Mutations in a nanobody against the FDX-ACB domain of phenylalanine–tRNA ligase

The target was the FDX-ACB domain of the phenylalanine–tRNA ligase beta subunit from Mycoplasma mycoides subsp. mycoides SC.

Target sequence: SKFQSSSRDLTIEISNDLTYQKVLFNALSDVKYLKSHKIVDLYLDDNLIKNNTKALTIQFVFNDLEHQLTENEINQEFEKIIKNIKQMKVVIR

Starting nanobody, numbered sequentially like the target: QVQLQESGGGLVQPGGSLRLSCAASGFTSGYALEYWVRQAPEKGLEWVSTILVKNGKTYYKDSVKGRFTVSRDNAKNTLYLQMNSLKPEDAAQYYCAKEVFGDSDDYDYGEEYDYRGQGTQVTVSS

Predicted structure:
Amino acid sequence: SKFQSSSRDLTIEISNDLTYQKVLFNALSDVKYLKSHKIVDLYLDDNLIKNNTKALTIQFVFNDLEHQLTENEINQEFEKIIKNIKQMKVVIR
Amino acid sequence: QVQLQESGGGLVQPGGSLRLSCAASGFTSGYALEYWVRQAPEKGLEWVSTILVKNGKTYYKDSVKGRFTVSRDNAKNTLYLQMNSLKPEDAAQYYCAKEVFGDSDDYDYGEEYDYRGQGTQVTVSS
């Protein structure tokens, strides 16, 4: 792409019974400008283990091939991701 | 794409030791978690231990801390569980499991249990 990418990080606490793939499938269902995503951190501690959960930090990269995304466009896309994740009762840190 | 095979189970006296192995074949990239879980008759799966492949950090269920040690041999792509001071309540079918996190440039959205083998039985005679 000729246009600059922007990224946002999100940390979620996810049940060990719920897969990352399922969370992302739902989280990205109405997102238009996402170029890529990846796990950039995985965190465990005694409380998370006790609760049968883990904490993942996901980096989302936004870009479009046809125009330079504005901050408002990126924020709107990121808020869609957050909203969709919250509807799955996944805890956002 | 990942195939897992557990081995090393057997019959042991209380207080004895066993070393379980989990040989993995197939591709592993990105972040990976490798788990040991166990299942006693008529019970659900119980988490035992986890290792983060990237940095080697280990985590244990409270009831096995100090007695069990999880480790891996990166060259052999093999996960181990050293079980010492075995108790009757440790008797179970033991499985290894692997969860791989990818990124979107491989069209892989990440974390599923890629696999769990048939398991290996640990029996502790009373």

Every structure and binding outcome described here was computed, and none was measured.

1. The first mutant combined Y31F in CDR1 with S104G in CDR3. The starting design had no reliable pose, so neither original residue had assignable contacts. Predicted affinity after the pair was reduced. The mutant could not be placed reliably either, leaving the loss unexplained, and the starting design remained the current lead.

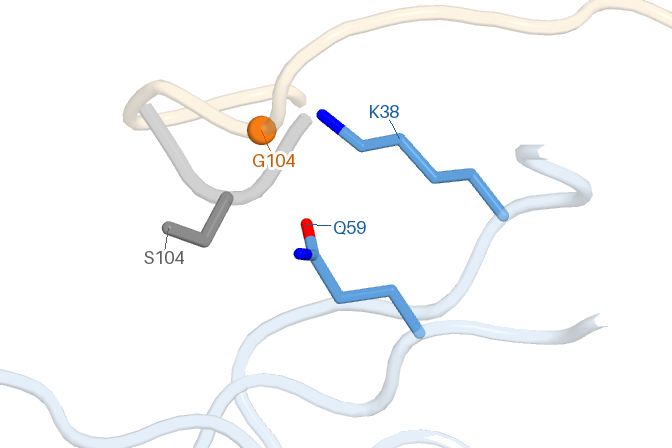
S104G near target K38 and Q59, with the old binder laid onto the new pose; close-ups show old side chains in gray, new ones in orange and target residues in blue. Here and below, any dashes link polar atoms that lie close in one sampled model; a bond that most other predictions lack is treated as absent in the text.

2. F101Y and G102T changed adjacent CDR3 residues whose contacts were likewise unknown. Next to the current lead, this mutant was predicted to bind worse. Its placement stayed uncertain, so no contact could account for the result, and both mutations were dropped.

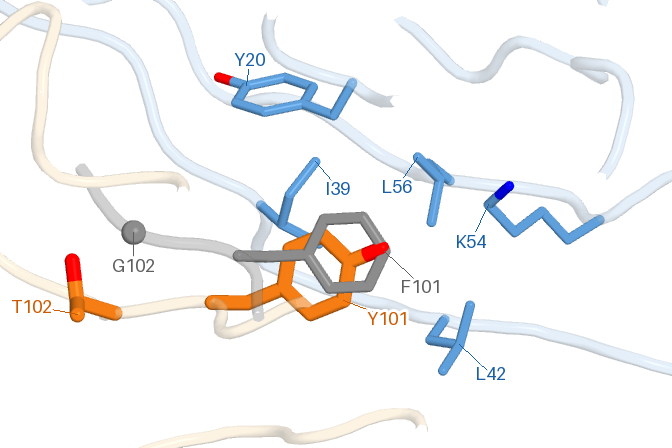
F101Y and G102T with target Y20, I39, L42, K54 and L56.

3. Y59W enlarged a CDR2 aromatic residue that had no established partner. The mutant's modelled affinity was far higher than that of the current lead. A credible pose appeared, with W59 lying against target L44, D45, D46 and I49 and hydrogen bonding to D46. The broad indole probably anchored the nanobody by offering both a packing surface and a hydrogen bond donor. This mutant became the current lead.

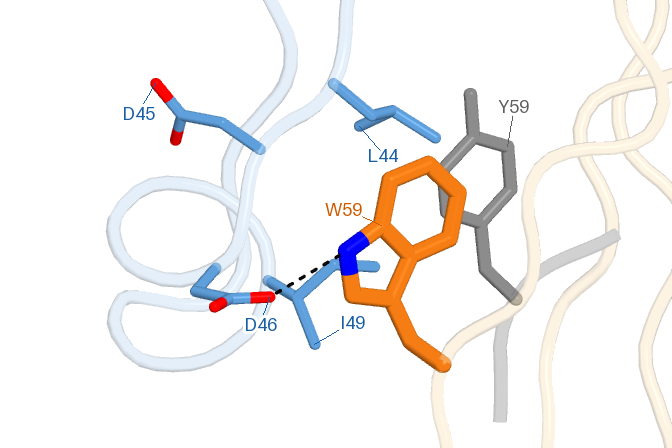
Y59W with target L44, D45, D46 and I49.

4. Y109I replaced a CDR3 tyrosine that only grazed target H37. Calculations indicated that it disfavored complex formation. I109 also grazed H37, and binder L33 gained contact with target L42, but the backbone of binder G110 lost its hydrogen bond to target Q21. The ring may have helped position the loop, and Y109 was retained.

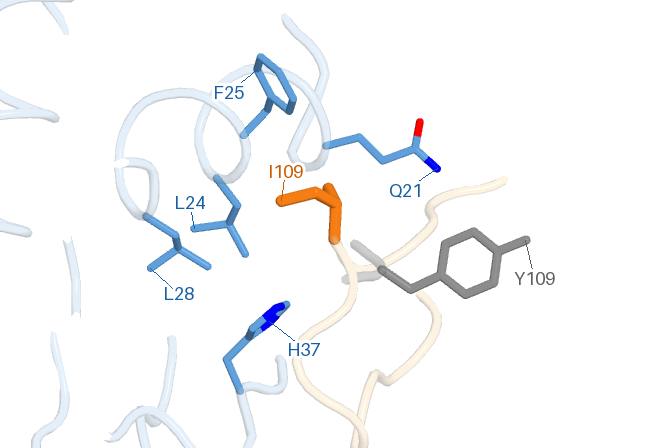
Y109I with target Q21, L24, F25, L28 and H37.

5. E112N altered a CDR3 glutamate that rested on target T19 and hydrogen bonded to the backbone of target Y20. Judging by the prediction, it probably impaired binding severely. N112 only brushed those residues, and binder Y31 lost its packing against target I39. The shorter, neutral amide presumably could not replace the carboxylate as an acceptor for the target backbone, so E112 stayed.

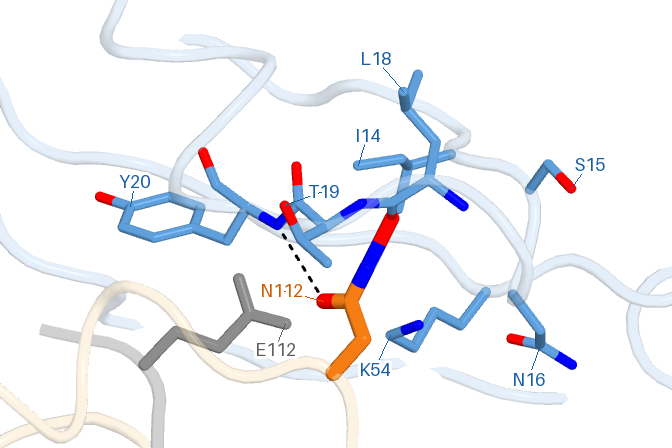
E112N near target L18, T19 and Y20, with the old binder laid onto the new pose.

6. Y31R was paired with Y107V in CDR3. Y31 had covered target I39 through L42 and hydrogen bonded to the V40 backbone, while Y107 had skimmed target L28, L34, K35 and H37. With both applied, binding was expected to fall sharply. R31 kept only the packing and bond at V40, and V107 had no stable contact. As in mutant 4, binder L33 reached target L42 and binder G110 lost target Q21. Arginine may have suited this partly nonpolar strand poorly, but its effect was not isolated. Neither mutation was kept.

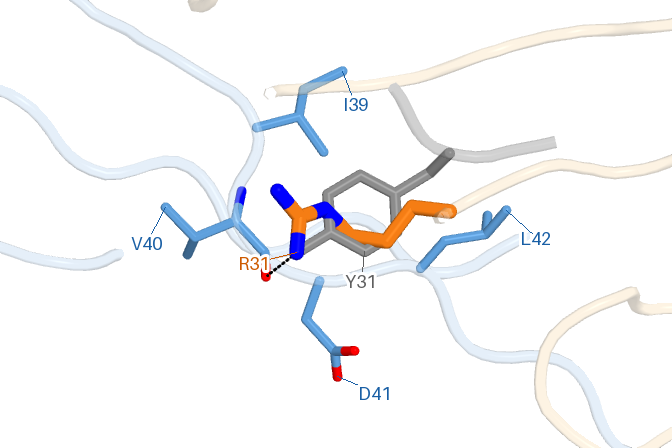
Y31R with target I39, V40, D41 and L42.

7. D105M and E112Y changed a CDR3 aspartate at the fringe of target S36, H37 and K38, and the glutamate bonded to the target Y20 backbone. Computed affinity was reduced. M105 made no lasting contact, and Y112 lay against target T19, Y20 and Q21 without the hydrogen bond. Binder L33 and G110 changed as in mutant 4. Added packing apparently did not make up for the lost polar contacts, and the pair was discarded.

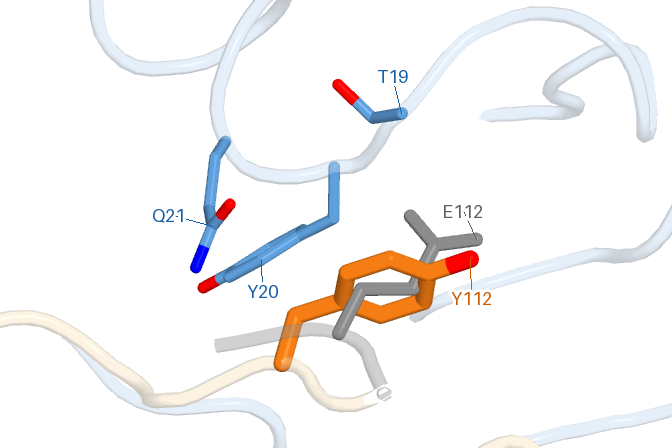
E112Y with target T19, Y20 and Q21.

8. L52R in CDR2 came with S104I. L52 had sat against target L42 and L44, whereas S104 had scarcely reached target H37. Compared with the current lead, the mutant bound far worse in the prediction and had no dependable pose. A charge beside two leucines was a plausible cause, although S104I could have contributed. Both were dropped.

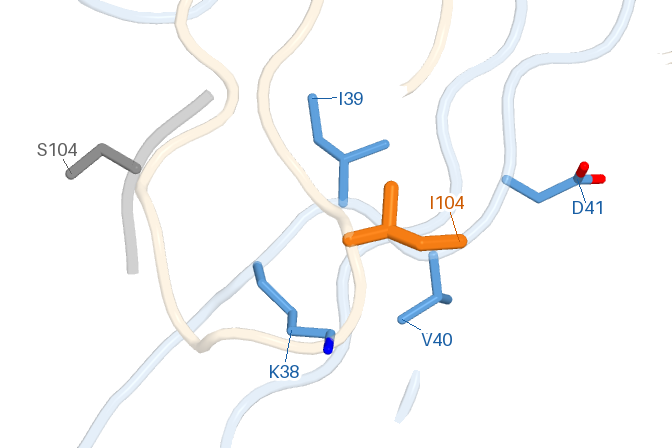
S104I near target K38, I39, V40 and D41, with the mutant laid onto the earlier design's pose.

9. L52Y alone replaced the same leucine beside target L42 and L44. Its predicted affinity appeared far lower than the current lead's, and the pose again became uncertain. Together with mutant 8, this suggested a site with little tolerance for larger, more polar side chains. L52 was retained.

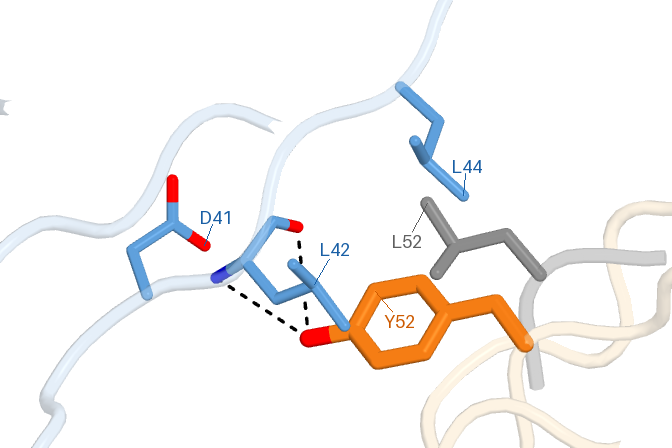
L52Y with target D41, L42 and L44.

10. F101S removed a CDR3 ring nestled among target Y20, I39, L42, K54 and L56. The calculations indicated that this strongly disfavored the complex. The nanobody took a different pose, with S101 only glancing off target Y20, Q21 and K38. F101 was kept, and was probably a central hydrophobic anchor that a small polar residue could not replace.

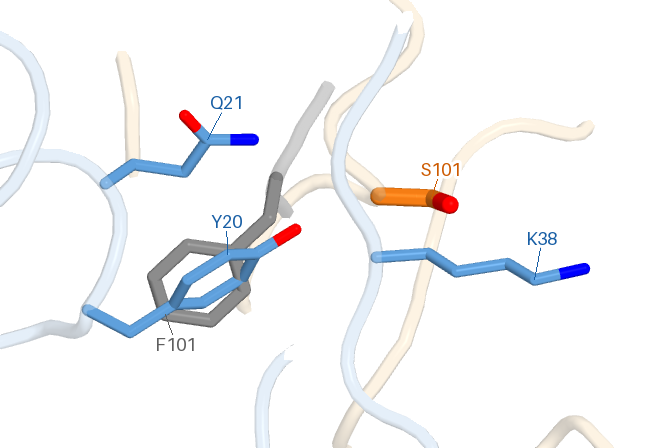
F101S near target Y20, Q21 and K38, with the old binder laid onto the new pose.

11. Y31L and D108G replaced the tyrosine spanning target I39 through L42 and a CDR3 aspartate that grazed target H37. The prediction was that they probably improved binding. L31 packed against target I39, V40 and D41 without tyrosine's hydrogen bond, and binder L33 reached target L42. G108 lightly touched target S36 and H37, while the binder G110 backbone exchanged its bond to target Q21 for hydrogen bonding with H37, including its backbone. Leucine may have fitted the strand better, and glycine may have let CDR3 settle, but this mutant could not separate the two. Both were carried into the current lead.

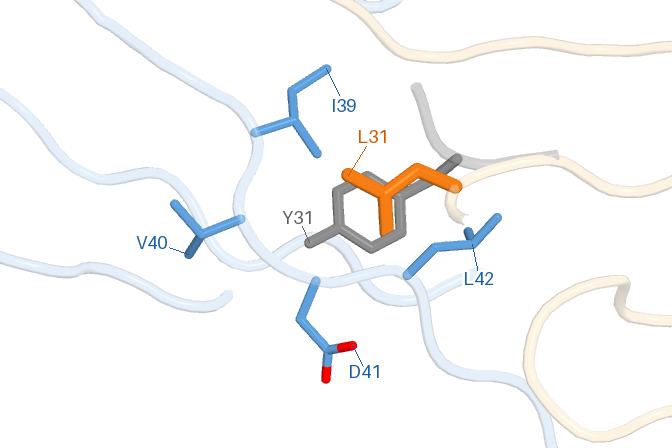
Y31L with target I39, V40, D41 and L42.

12. G108D restored the aspartate near target S36 and H37, while E112F replaced the glutamate engaging target T19, Y20 and Q21. With these applied, binding was predicted to go down. Neither new residue held a contact. Binder Y109 and G110 lost their hold on target H37, although binder S104 gained a backbone bond to it. CDR3 had seemingly loosened at both sites, and the pair was rejected.

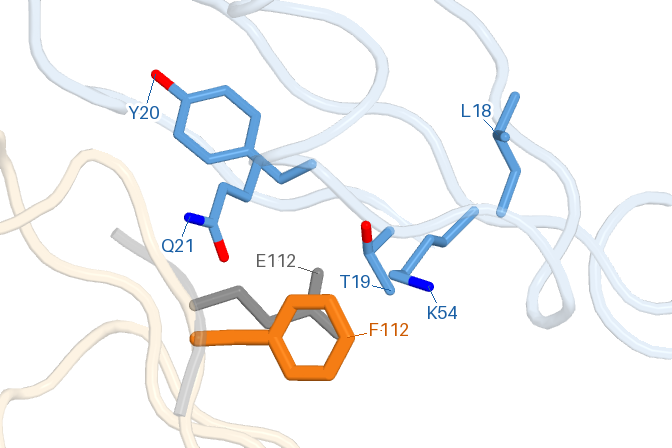
E112F with target L18, T19, Y20, Q21 and K54.

13. L31Y reverted only the leucine lying on target I39, V40 and D41. Predicted affinity was greatly reduced. Y31 regained target L42 and the bond to the V40 backbone, and binder F101 gained target Y20, but binder L33 lost L42. These contacts did not readily explain so large a drop, though tyrosine may have crowded L33. The reversion did isolate leucine's value when G108 was present, and L31 stayed.

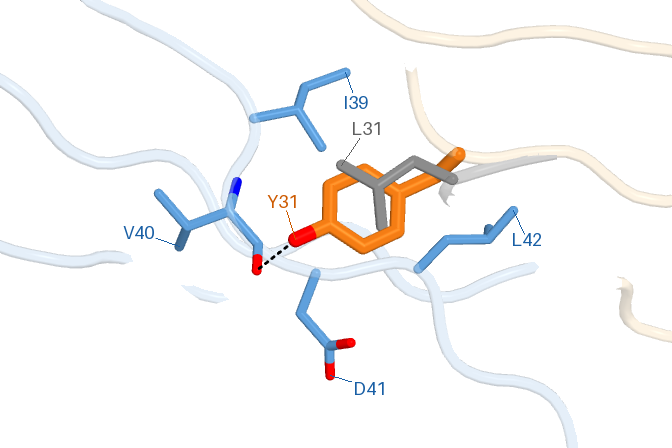
L31Y with target I39, V40, D41 and L42.

14. T50A trimmed a CDR2 threonine that leaned on target I49. Beside the current lead, the mutant was computed to bind far worse, and it could no longer be placed with confidence. The branched side chain may have braced the surrounding CDR2 surface as well as touching the target. T50 was retained.

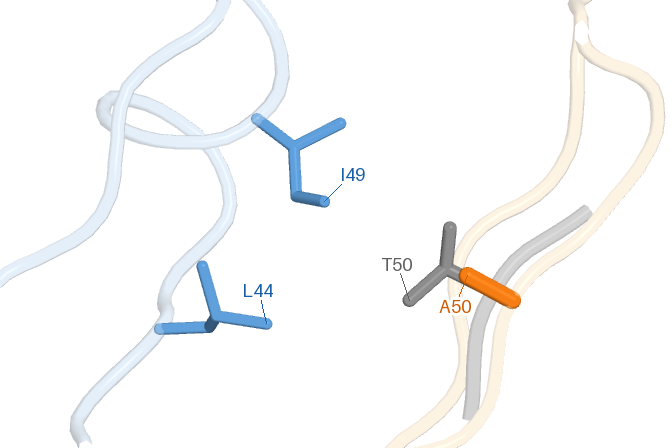
T50A near target L44 and I49, with the mutant laid onto the earlier design's pose.

15. D103G and G110L changed a CDR3 aspartate with no stable partner and the glycine whose backbone bonded to target H37. Modelled affinity was lower than the current lead's. G103 remained unengaged, and L110 packed against target K38 and I39 without the H37 bonds. The binder E112 backbone also lost its bond to target Q21. A side chain at 110 probably disturbed the close backbone approach, though it was not tested alone. Neither mutation was kept.

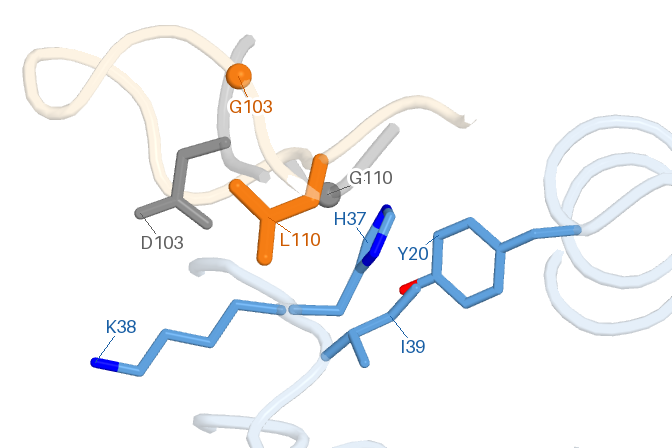
G110L and D103G with target Y20, H37, K38 and I39.

16. D105G removed a CDR3 side chain that had no persistent target contact. Calculations indicated that it was roughly neutral toward complex formation. G105 made no stable contact either, consistent with a position outside the interface. The current lead was unchanged.

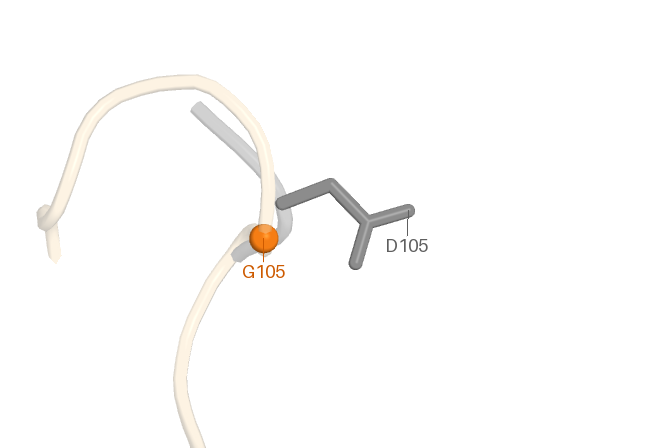
D105G, with no target residue close enough to be drawn.

17. G108Y and G110R replaced both glycines near target H37, the first touching it lightly and the second hydrogen bonded to it. According to the model, the pair probably impaired binding. The pose shifted: Y108 grazed H37, while R110 bonded to the target N16 backbone and lay against target D17. Binder Y109 lost its packing on H37, and binder E112 lost its bonds to target Y20 and Q21. The added bulk likely displaced the loop, and both glycines stayed.

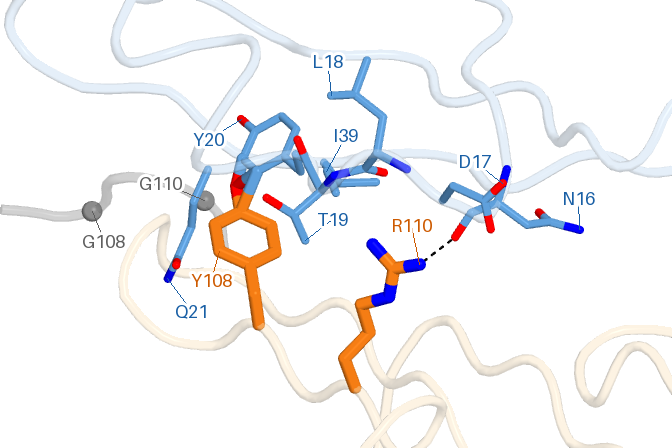
G110R and G108Y near target N16, D17, Y20 and Q21, with the old binder laid onto the new pose.

18. L33F enlarged a CDR1 leucine that contacted target L42 and L44. With this mutation, binding was expected to go up. F33 kept both contacts and extended to target K54 and L56. Binder L31 gained target L42, binder D103 formed a salt bridge with target K38, and binder E112 bonded to the target Q21 backbone in place of its earlier Q21 bond. Packing was lost between binder T50 and target I49, and between binder F101 and target K54. The ring probably filled the leucine-rich patch more completely, and this mutant became the current lead.

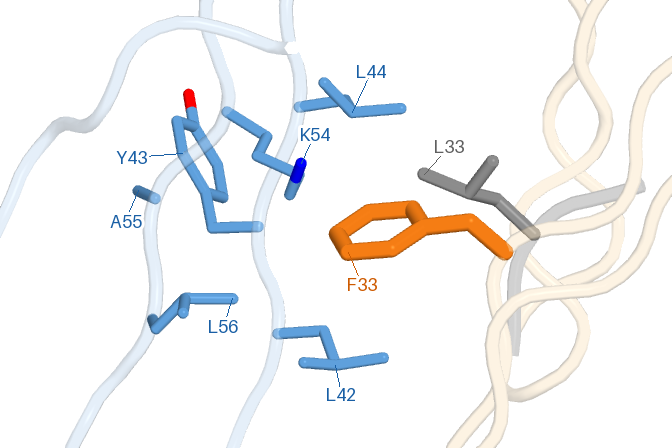
L33F with target L42, L44, K54 and L56.

19. Y109L replaced the tyrosine that now rested against target H37. Predicted affinity was greatly reduced. L109 lay against target L24 instead, and binder E112 gained packing on target T19, but binder G108 and G110 lost their backbone pairing with H37 and binder D103 lost its salt bridge. As with Y109I, an aliphatic residue seemed unable to support the loop as tyrosine did, so Y109 stayed.

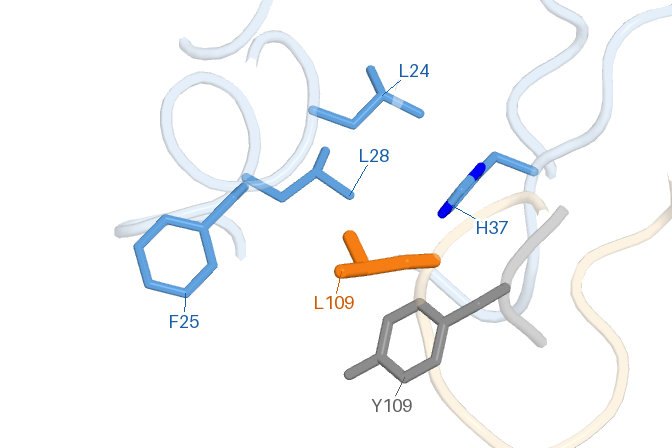
Y109L with target L24, F25, L28 and H37.

The best design overall was mutant 18, carrying Y31L, L33F, Y59W and D108G. It had a confidently modelled interface and was predicted to bind far better than the starting nanobody.

Final sequence: QVQLQESGGGLVQPGGSLRLSCAASGFTSGLAFEYWVRQAPEKGLEWVSTILVKNGKTWYKDSVKGRFTVSRDNAKNTLYLQMNSLKPEDAAQYYCAKEVFGDSDDYGYGEEYDYRGQGTQVTVSS

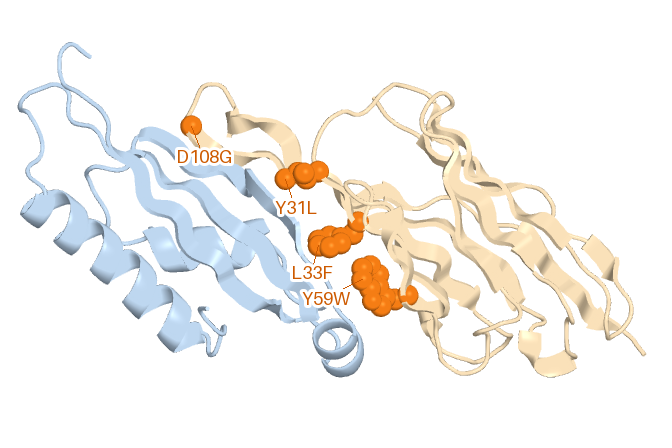
The whole final complex, with the target in pale blue, the binder in pale orange and side chains that differ from the start as orange spheres.

The predictions favored a hydrophobic core around target L42, L44 and L56, formed by phenylalanines at binder positions 33 and 101 and leucines at 31 and 52. Beside it, binder W59 covered target L44, D45, D46 and I49, with framework W47 also against I49. Salt bridges surrounded this core, joining binder K54 to target D41, binder E99 to target K54 and binder D103 to target K38, although none was tested in isolation.

In CDR3, the predictions favored hydrogen bonds to the target backbone: glutamate at 112 for target Y20 and Q21, and S104 and glycines at 108 and 110 for target H37, supported by tyrosine at 109. Binder position 105 tolerated losing its side chain. The single mutations argued against tyrosine at 31 or 52, alanine at 50, serine at 101, aliphatic residues at 109 and asparagine at 112. Paired mutations also suggested avoiding arginine at 31 or 52, aromatics at 112 and bulk at 108 or 110.